Client: A phenylalanine on a helix stands out at this site on glycine cleavage system protein H, from an unclassified Chloroflexota bacterium.

The target, possibly a single domain, is: MFKVKQGCWYSQAGMWVQLEDGLARAGVTDFAQQTSGDVAFVALPRPGSTIRQGASLGEIETVKVTFDVTSPVSGGVREVNPALEDSPELVNQDPYGAGWLVLVELSDWETDRANLLTAEQYLDVMRAQAEEEAKNR

The starting nanobody is: QVQLVESGGGLVRTGGSLRLSCAASGSVSRFNLRKWYRQAPGLQREWIATILIKDNATYASSVEGRFTGSRENEETVYLYLNNLEPEDTAVYYCEVFPGFFFKSYWGQGTQVTVSS

Predicted starting complex, target first:
């Protein structure tokens, strides 16, 4: 049973995006973190740096592997979640809340939004991913 | 079972151009994000482009302005390599990226060799 948060946009990669007055907050979805295992470390970009939709914004290290995080939006990094240095497990425990990753000053939201999904469309992606995983058992 | 095939590599001179192709088949083709990587001998695999769902691609700084990605349809994307330099010599790989923490699908790679 996986949660999606209404009022967010979603990347196919597994990130949520919530608009906050010209800024966007982003994090890992509940579905994505449930498949990751325990997050041990999160490497986030420096405030003031630039990230681009589809490029890496950082890395997530689980007990098993390290993954590049594909950015869901383009813009300037305004803030990164300071709690994740000491408490990376917040990504697992509260992915839509305290486990947020970045706050971004958007540079081209219309382009970003065109490449993002609604909650309903993201549920379709989750269904496809689960179906593909079932083939691999 | 082969679900992803890269093609279009070859030998070209400095300044030349190539078009690489990435074709996904079967159930794998429904995952729209495609990423291009390359790997020169003795080096780590390098991300070079992400082909987005609707609006173009995003590129690594090392290839921006020279490489262009596009999507033909759900199954096939291209990477146009222009103004090639010897340092672009590598095996080029396409990844079907279903999402974080899911198994990615890779082709066998296509060799690009750029001569002086």
């Amino acid at each position: 049973m996986f949660k999606v948060k209404q009022g967010c946009w979603y990347s196919q990669a597994g990130m949520w995006v919530q608009l906050e007055d010209g800024l966007a907050r982003a994090g890992v979805t509940d579905f994505a973190q449930q498949t990751s295992g325990d997050v041990a470390f999160v490497a986030l970009p420096r405030p003031g740096s630039t990230i681009r939709q589809g490029a890496s914004l950082g890395e997530i290290e689980t007990v098993k592997v390290t993954f590049d995080v594909t950015s869901p939006v383009s813009g300037g990094v305004r803030e990164v979640n300071p709690a994740l240095e000491d408490s990376p497990e917040l990504v697992n425990q509260d992915p839509y809340g305290a486990g947020w990753l970045v706050l971004v000053e958007l540079s081209d939201w219309e382009t970003d939004r065109a490449n993002l999904l609604t909650a309903e469309q993201y549920l379709d992606v989750m269904r496809a991913q689960a179906e593909e995983e079932a083939k691999n058992r | 079972q082969v679900q992803l095939v890269e093609s279009g590599g070859g030998l070209v001179r400095t300044g030349g151009s190539l078009r690489l192709s990435c074709a996904a088949s079967g159930s794998v083709s429904r995952f729209n994000l495609r990423k291009w990587y390359r790997q020169a001998p003795g080096l780590q695999r390098e991300w070079i482009a992400t082909i987005l769902i609707k609006d173009n691609a995003t590129y690594a700084s090392s290839v921006e302005g020279r490489f262009t990605g596009s999507r033909e349809n759900e199954e096939t994307v291209y990477l146009y390599l222009n103004n090639l330099e010897p340092e672009d010599t590598a095996v080029y790989y396409c990844e079907v990226f279903p999402g974080f923490f899911f198994k990615s699908y890779w082709g066998q790679g296509t060799q690009v060799t750029v001569s002086s």

How are swaps judged?

Consultant: Each mutant is compared with the parent sequence, the best design so far. Structures and effects alike come from computed models of the interface, not from measurement. Numbering is sequential along each chain, without an antibody scheme, and swaps always refer to the binder.

Client: What does S27Y/F31T/K35Y/P98D do?

Consultant: The predicted effect is strongly negative. In CDR1, F31 lies against target A128, Q129 and E132; threonine meets target Q12 and V125 instead as the binder shifts. Y27 loses serine's hydrogen bonds, and D98 sits near target E133, where like charges may repel.

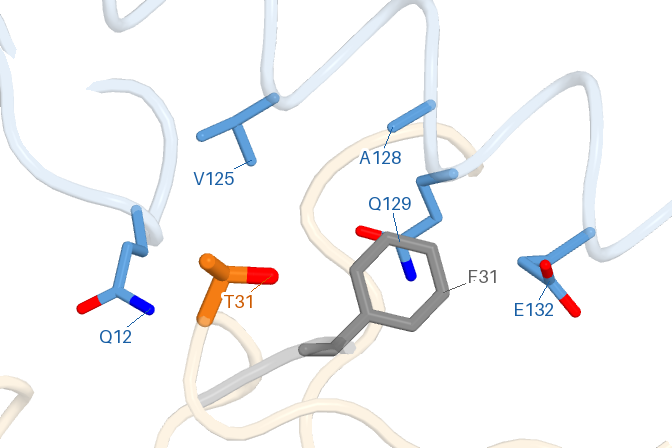
F31T, with the old side chain gray, the new one orange, and target Q12, V125, A128, Q129 and E132 blue. Only one of the repeated predictions is pictured each time, with dashes for its possible hydrogen bonds; some don't hold up in repeat predictions, and the text doesn't count them.

Client: And L33I/L52R/G99P/F101A?

Consultant: Sharply negative, with no reliable placement predicted. Alanine removes the CDR3 ring lying against target A32, T35, I60 and F67, and proline could constrain that loop, but neither can be singled out.

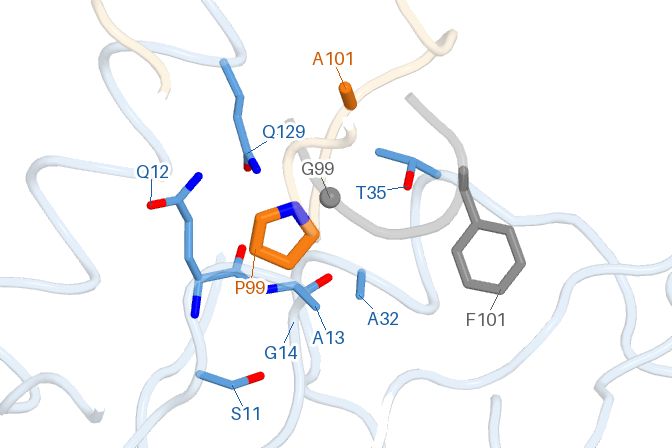
F101A and G99P, laid onto the parent's pose near target Q12, A13, A32 and T35.

Client: How about N32D/D55L/P98Y/F100L?

Consultant: Its predicted effect is negative. F100 has a backbone hydrogen bond with target A13 and nestles against target G14 and M15. In the shifted pose, leucine reaches target F31, Y122 and V125 instead. Binder positions 32 and 98 lose their backbone hydrogen bonds, which may offset that new packing.

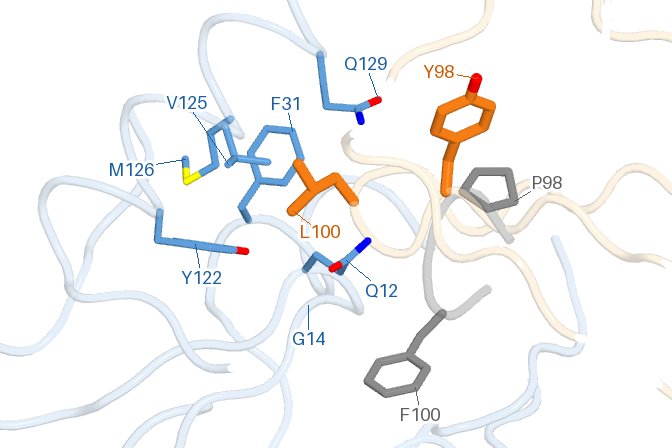
F100L and P98Y near target F31, Y122, V125 and Q129, with the old binder laid onto the new pose.

Client: What happens with F31K/N32T/I53K/F97Q?

Consultant: The prediction turns heavily negative. Binder K31 and T32 make no lasting contact, position 53 loses its backbone bond to target N115, and Q97 leaves target A13. Polar replacements for three hydrophobic side chains plausibly cost packing.

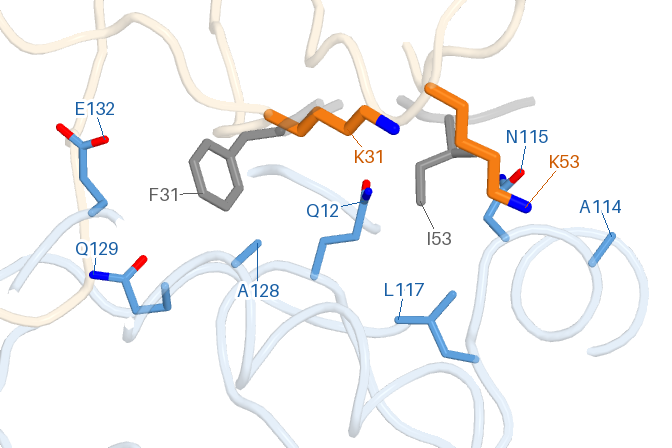
F31K and I53K, with target Q12, A114, N115 and E132.

Client: And R30M/Y59F/F100Y/F101D?

Consultant: That gives a negative predicted effect. M30 forfeits arginine's salt bridges to target E131 and E132, while F59 keeps the backbone bond to target R52. Y100 moves to target E133, and D101 loses touch with the target, perhaps because a carboxylate suits the largely nonpolar patch poorly.

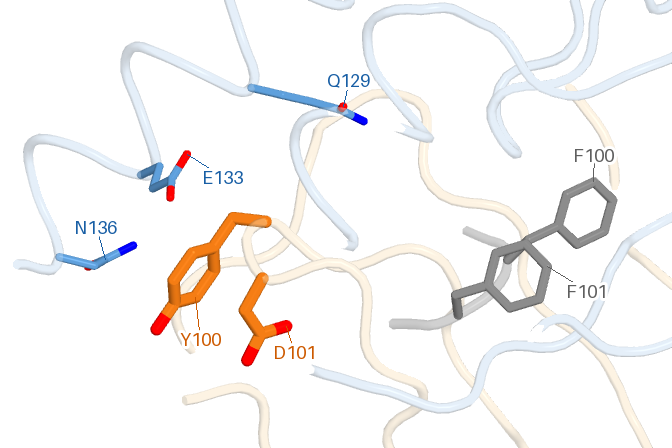
F100Y and F101D near target Q129, E133 and N136, with the old binder laid onto the new pose.

Client: What about F31V/L33S/D55W/T58K?

Consultant: The effect is strongly negative, and the predicted placement is uncertain. Both CDR1 swaps shrink side chains that touch the target. In CDR2, T58 rests against target R52 and bonds to target Q53's backbone, so lysine there might meet repulsion.

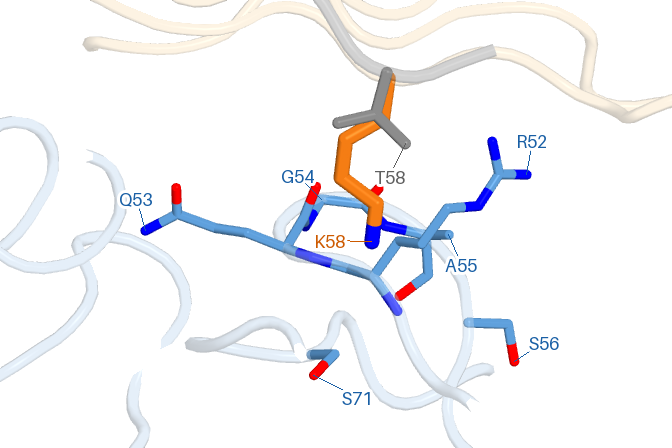
T58K, laid onto the parent's pose beside target R52, Q53 and G54.

Client: How does D55L/T58M/Y59D/G99N fare?

Consultant: Far on the negative side, with no dependable pose predicted. Methionine lacks T58's hydrogen-bonding hydroxyl. But D55 and G99 hardly engage the target, and Y59 bonds through its backbone, so contacts explain little here.

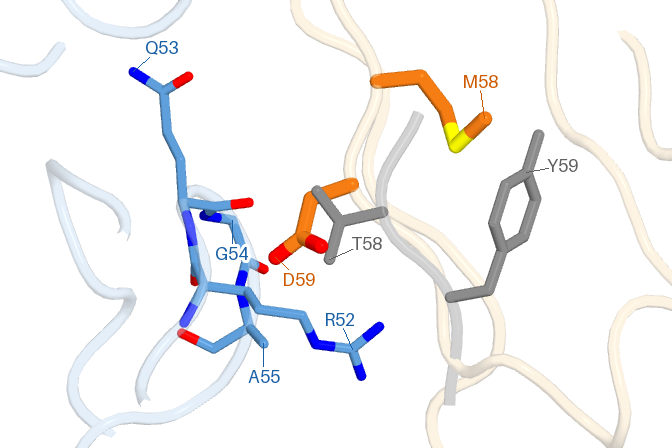
Y59D and T58M, laid onto the parent's pose beside target R52 and Q53.

Client: And F31K/L33R/L52E/G99I?

Consultant: A large negative effect is predicted, again without a trustworthy pose. Three hydrophobic contact residues become charged, including L33 by target Q12 and A13, and L52 by target Q53 and N115. Burying those charges is probably costly.

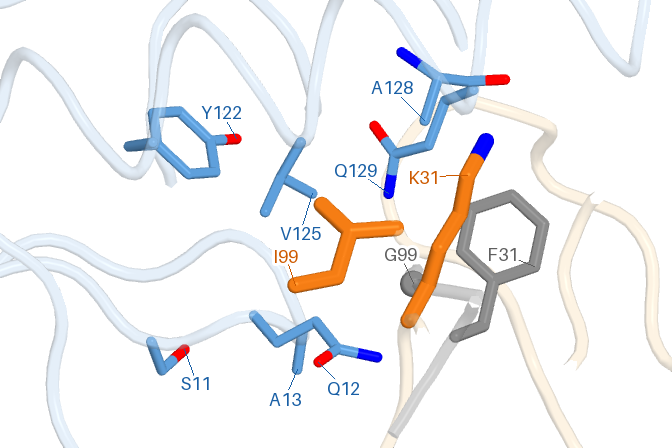
F31K and G99I, laid onto the parent's pose near target Q12, A13, A128 and Q129.

Client: What does F31Y/L52F/F100G/K103R do?

Consultant: The predicted effect is positive, making this the parent sequence. The binder shifts: Y31 lies against target D124 and V125, F52 adds target Q12 to leucine's contacts, and R103 forms a salt bridge with target E133. G100 gives up phenylalanine's packing, possibly letting CDR3 settle differently. No single swap can take the credit.

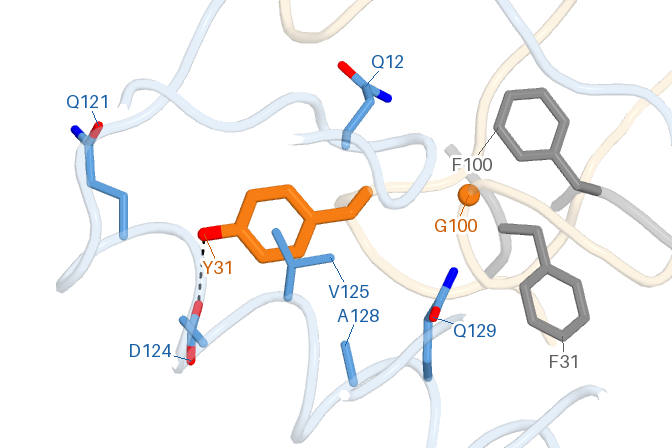
F100G and F31Y near target Q12, D124, V125 and Q129, with the old binder laid onto the new pose.

Client: From there, R30V/L33P/F52Y/I53L?

Consultant: It is predicted to be strongly negative. Y52 loses target Q53, L53 keeps only its backbone bond to target Q12, and binder N32 loses its own bond to that residue. P33 still touches target Q12 but may distort CDR1. These modest contact changes do not fully explain the drop.

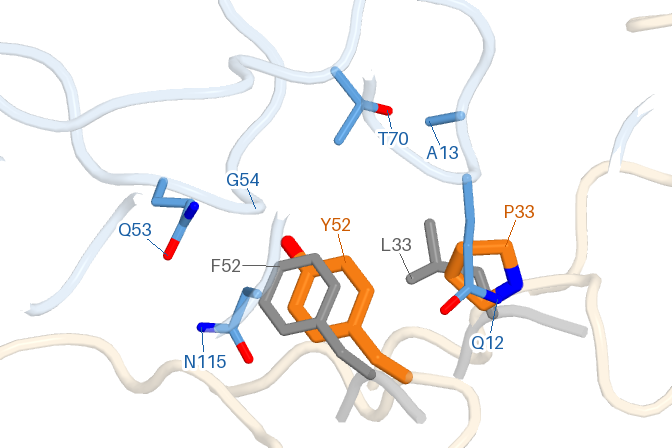
F52Y and L33P, with target Q12, A13, Q53 and N115.

Client: What about N32T/K35L/F52K/Y105D?

Consultant: Markedly negative; the prediction cannot settle on a placement. K35 forms a salt bridge with target D68 and a hydrogen bond with target T70, and leucine can make neither. K52 also replaces a well-packed ring with a charge.

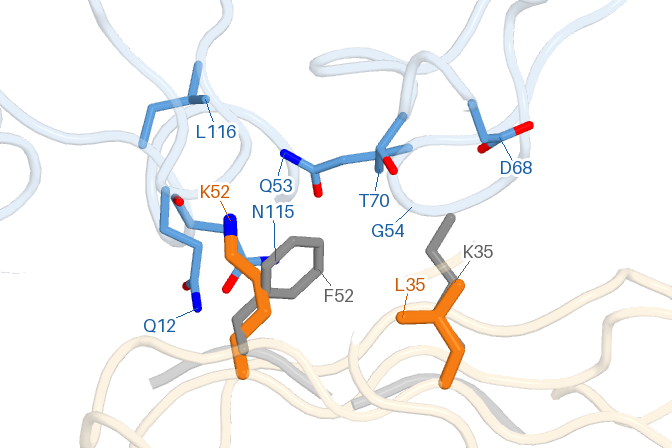
F52K and K35L, laid onto the parent's pose near target Q53, D68, T70 and N115.

Client: And P98Y/G99S/F102W/R103Y?

Consultant: The predicted effect is about neutral, so the parent sequence stays. In CDR3, Y98 bonds to target E132, S99 to target Q12's backbone, and W102 to target A32 and T35. Y103 trades the salt bridge with target E133 for a hydrogen bond, and binder F101 loses target A13. Gains and losses seem to cancel.

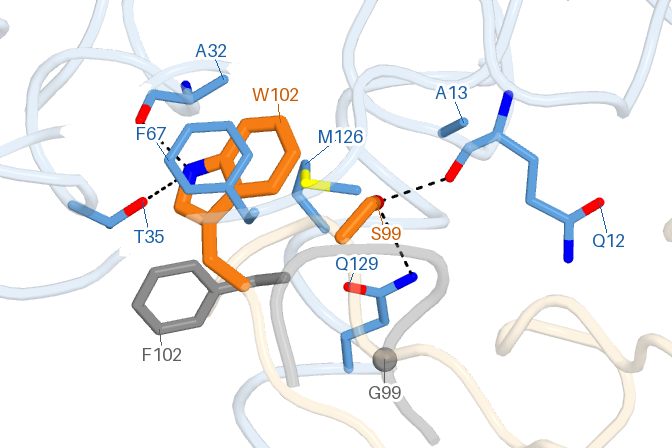
F102W and G99S, with target Q12, A13, A32, T35 and F67.

Client: How about S27R/Y31N/L33F/K35Y?

Consultant: Here the predicted effect is steeply negative, with no credible pose. The mutant removes the serine bonded to target E132 and K135, the ring against target V125, and the lysine paired with target D68. Any of these losses could matter.

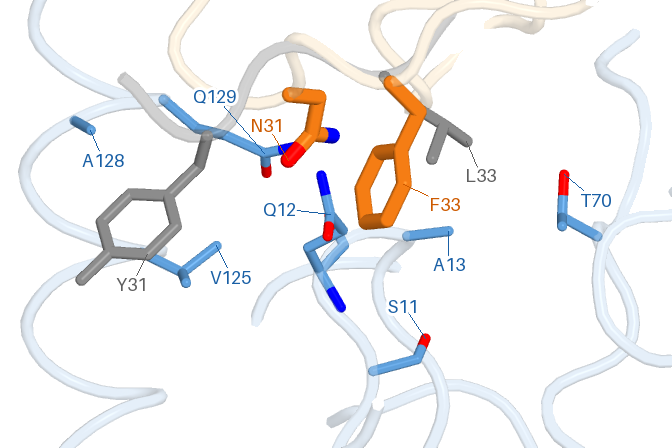
Y31N and L33F, laid onto the parent's pose near target Q12, A13 and V125.

Client: And S29K/L33Y/F102K/Y105H?

Consultant: The prediction is strongly negative. F102 touches target S36, V65, F67 and E133; lysine keeps only the glutamate, as a salt bridge. K29 loses target E132, while Y33 adds target A13 and T70. The new charge pair may be poor compensation for lost hydrophobic contact.

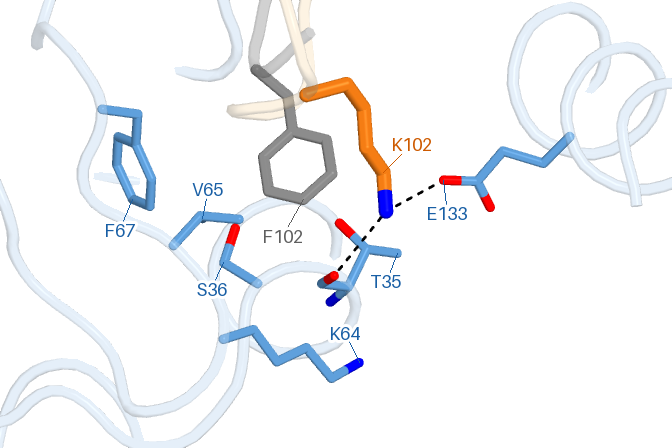
F102K, with target S36, V65, F67 and E133.

Client: What does I53Y/K54N/F101T/F102L do?

Consultant: A positive effect is predicted, and the swaps carry forward. Y53 lies against target Q12 and L117. Where K54 has no stable contact, asparagine bonds to target N115 and the backbone of target A114. As the pose shifts, T101 meets target F31 and T35, and L102 meets target V28 and F67. Smaller side chains may fit this patch better, though the CDR2 swaps could equally account for the gain.

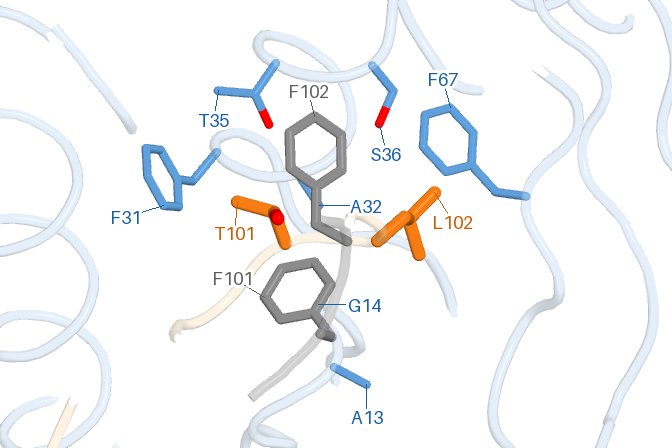
F101T and F102L near target F31, T35 and F67, with the old binder laid onto the new pose.

Client: Which design is best overall?

Consultant: The one combining F31Y/L52F/F100G/K103R with I53Y/K54N/F101T/F102L. Its predicted effect relative to the start is strongly positive, and its interface is modelled with confidence.

Its sequence is: QVQLVESGGGLVRTGGSLRLSCAASGSVSRYNLRKWYRQAPGLQREWIATIFYNDNATYASSVEGRFTGSRENEETVYLYLNNLEPEDTAVYYCEVFPGGTLRSYWGQGTQVTVSS

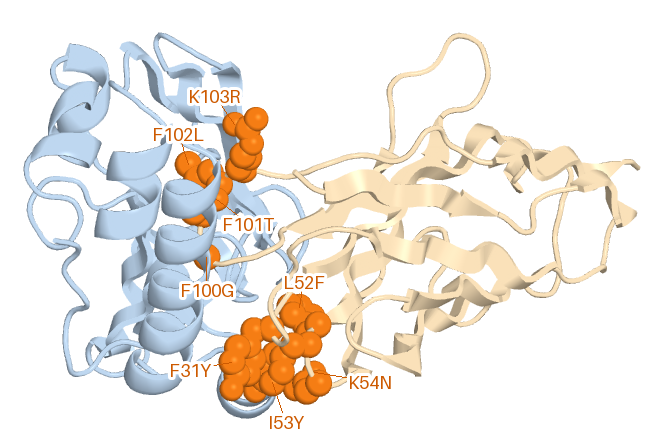
The whole final complex, with the target pale blue, the binder pale orange, and side chains that differ from the start as orange spheres.

Client: So what does this target want from a binder?

Consultant: The predictions favor aromatics at binder positions 31, 52 and 53, covering target V125, Q53, Q12 and L117. In CDR3, they favor G100, whose backbone bonds to target Q12 and Y122, followed by modest, uncharged side chains at 101 and 102 against target F31, T35, V28 and F67.

Polar binder residues anchor the rest: K35 to target D68 and T70, N54 and N56 to target N115, T50 and T58 to the backbone of target G54 and Q53, S27 to target E132, and E64 to target R52.

The predictions disfavor charges at binder positions 31, 52, 101 and 102, and every mutant replacing binder L33 or K35 fares much worse. Since swaps always come in groups, each of these preferences remains an inference.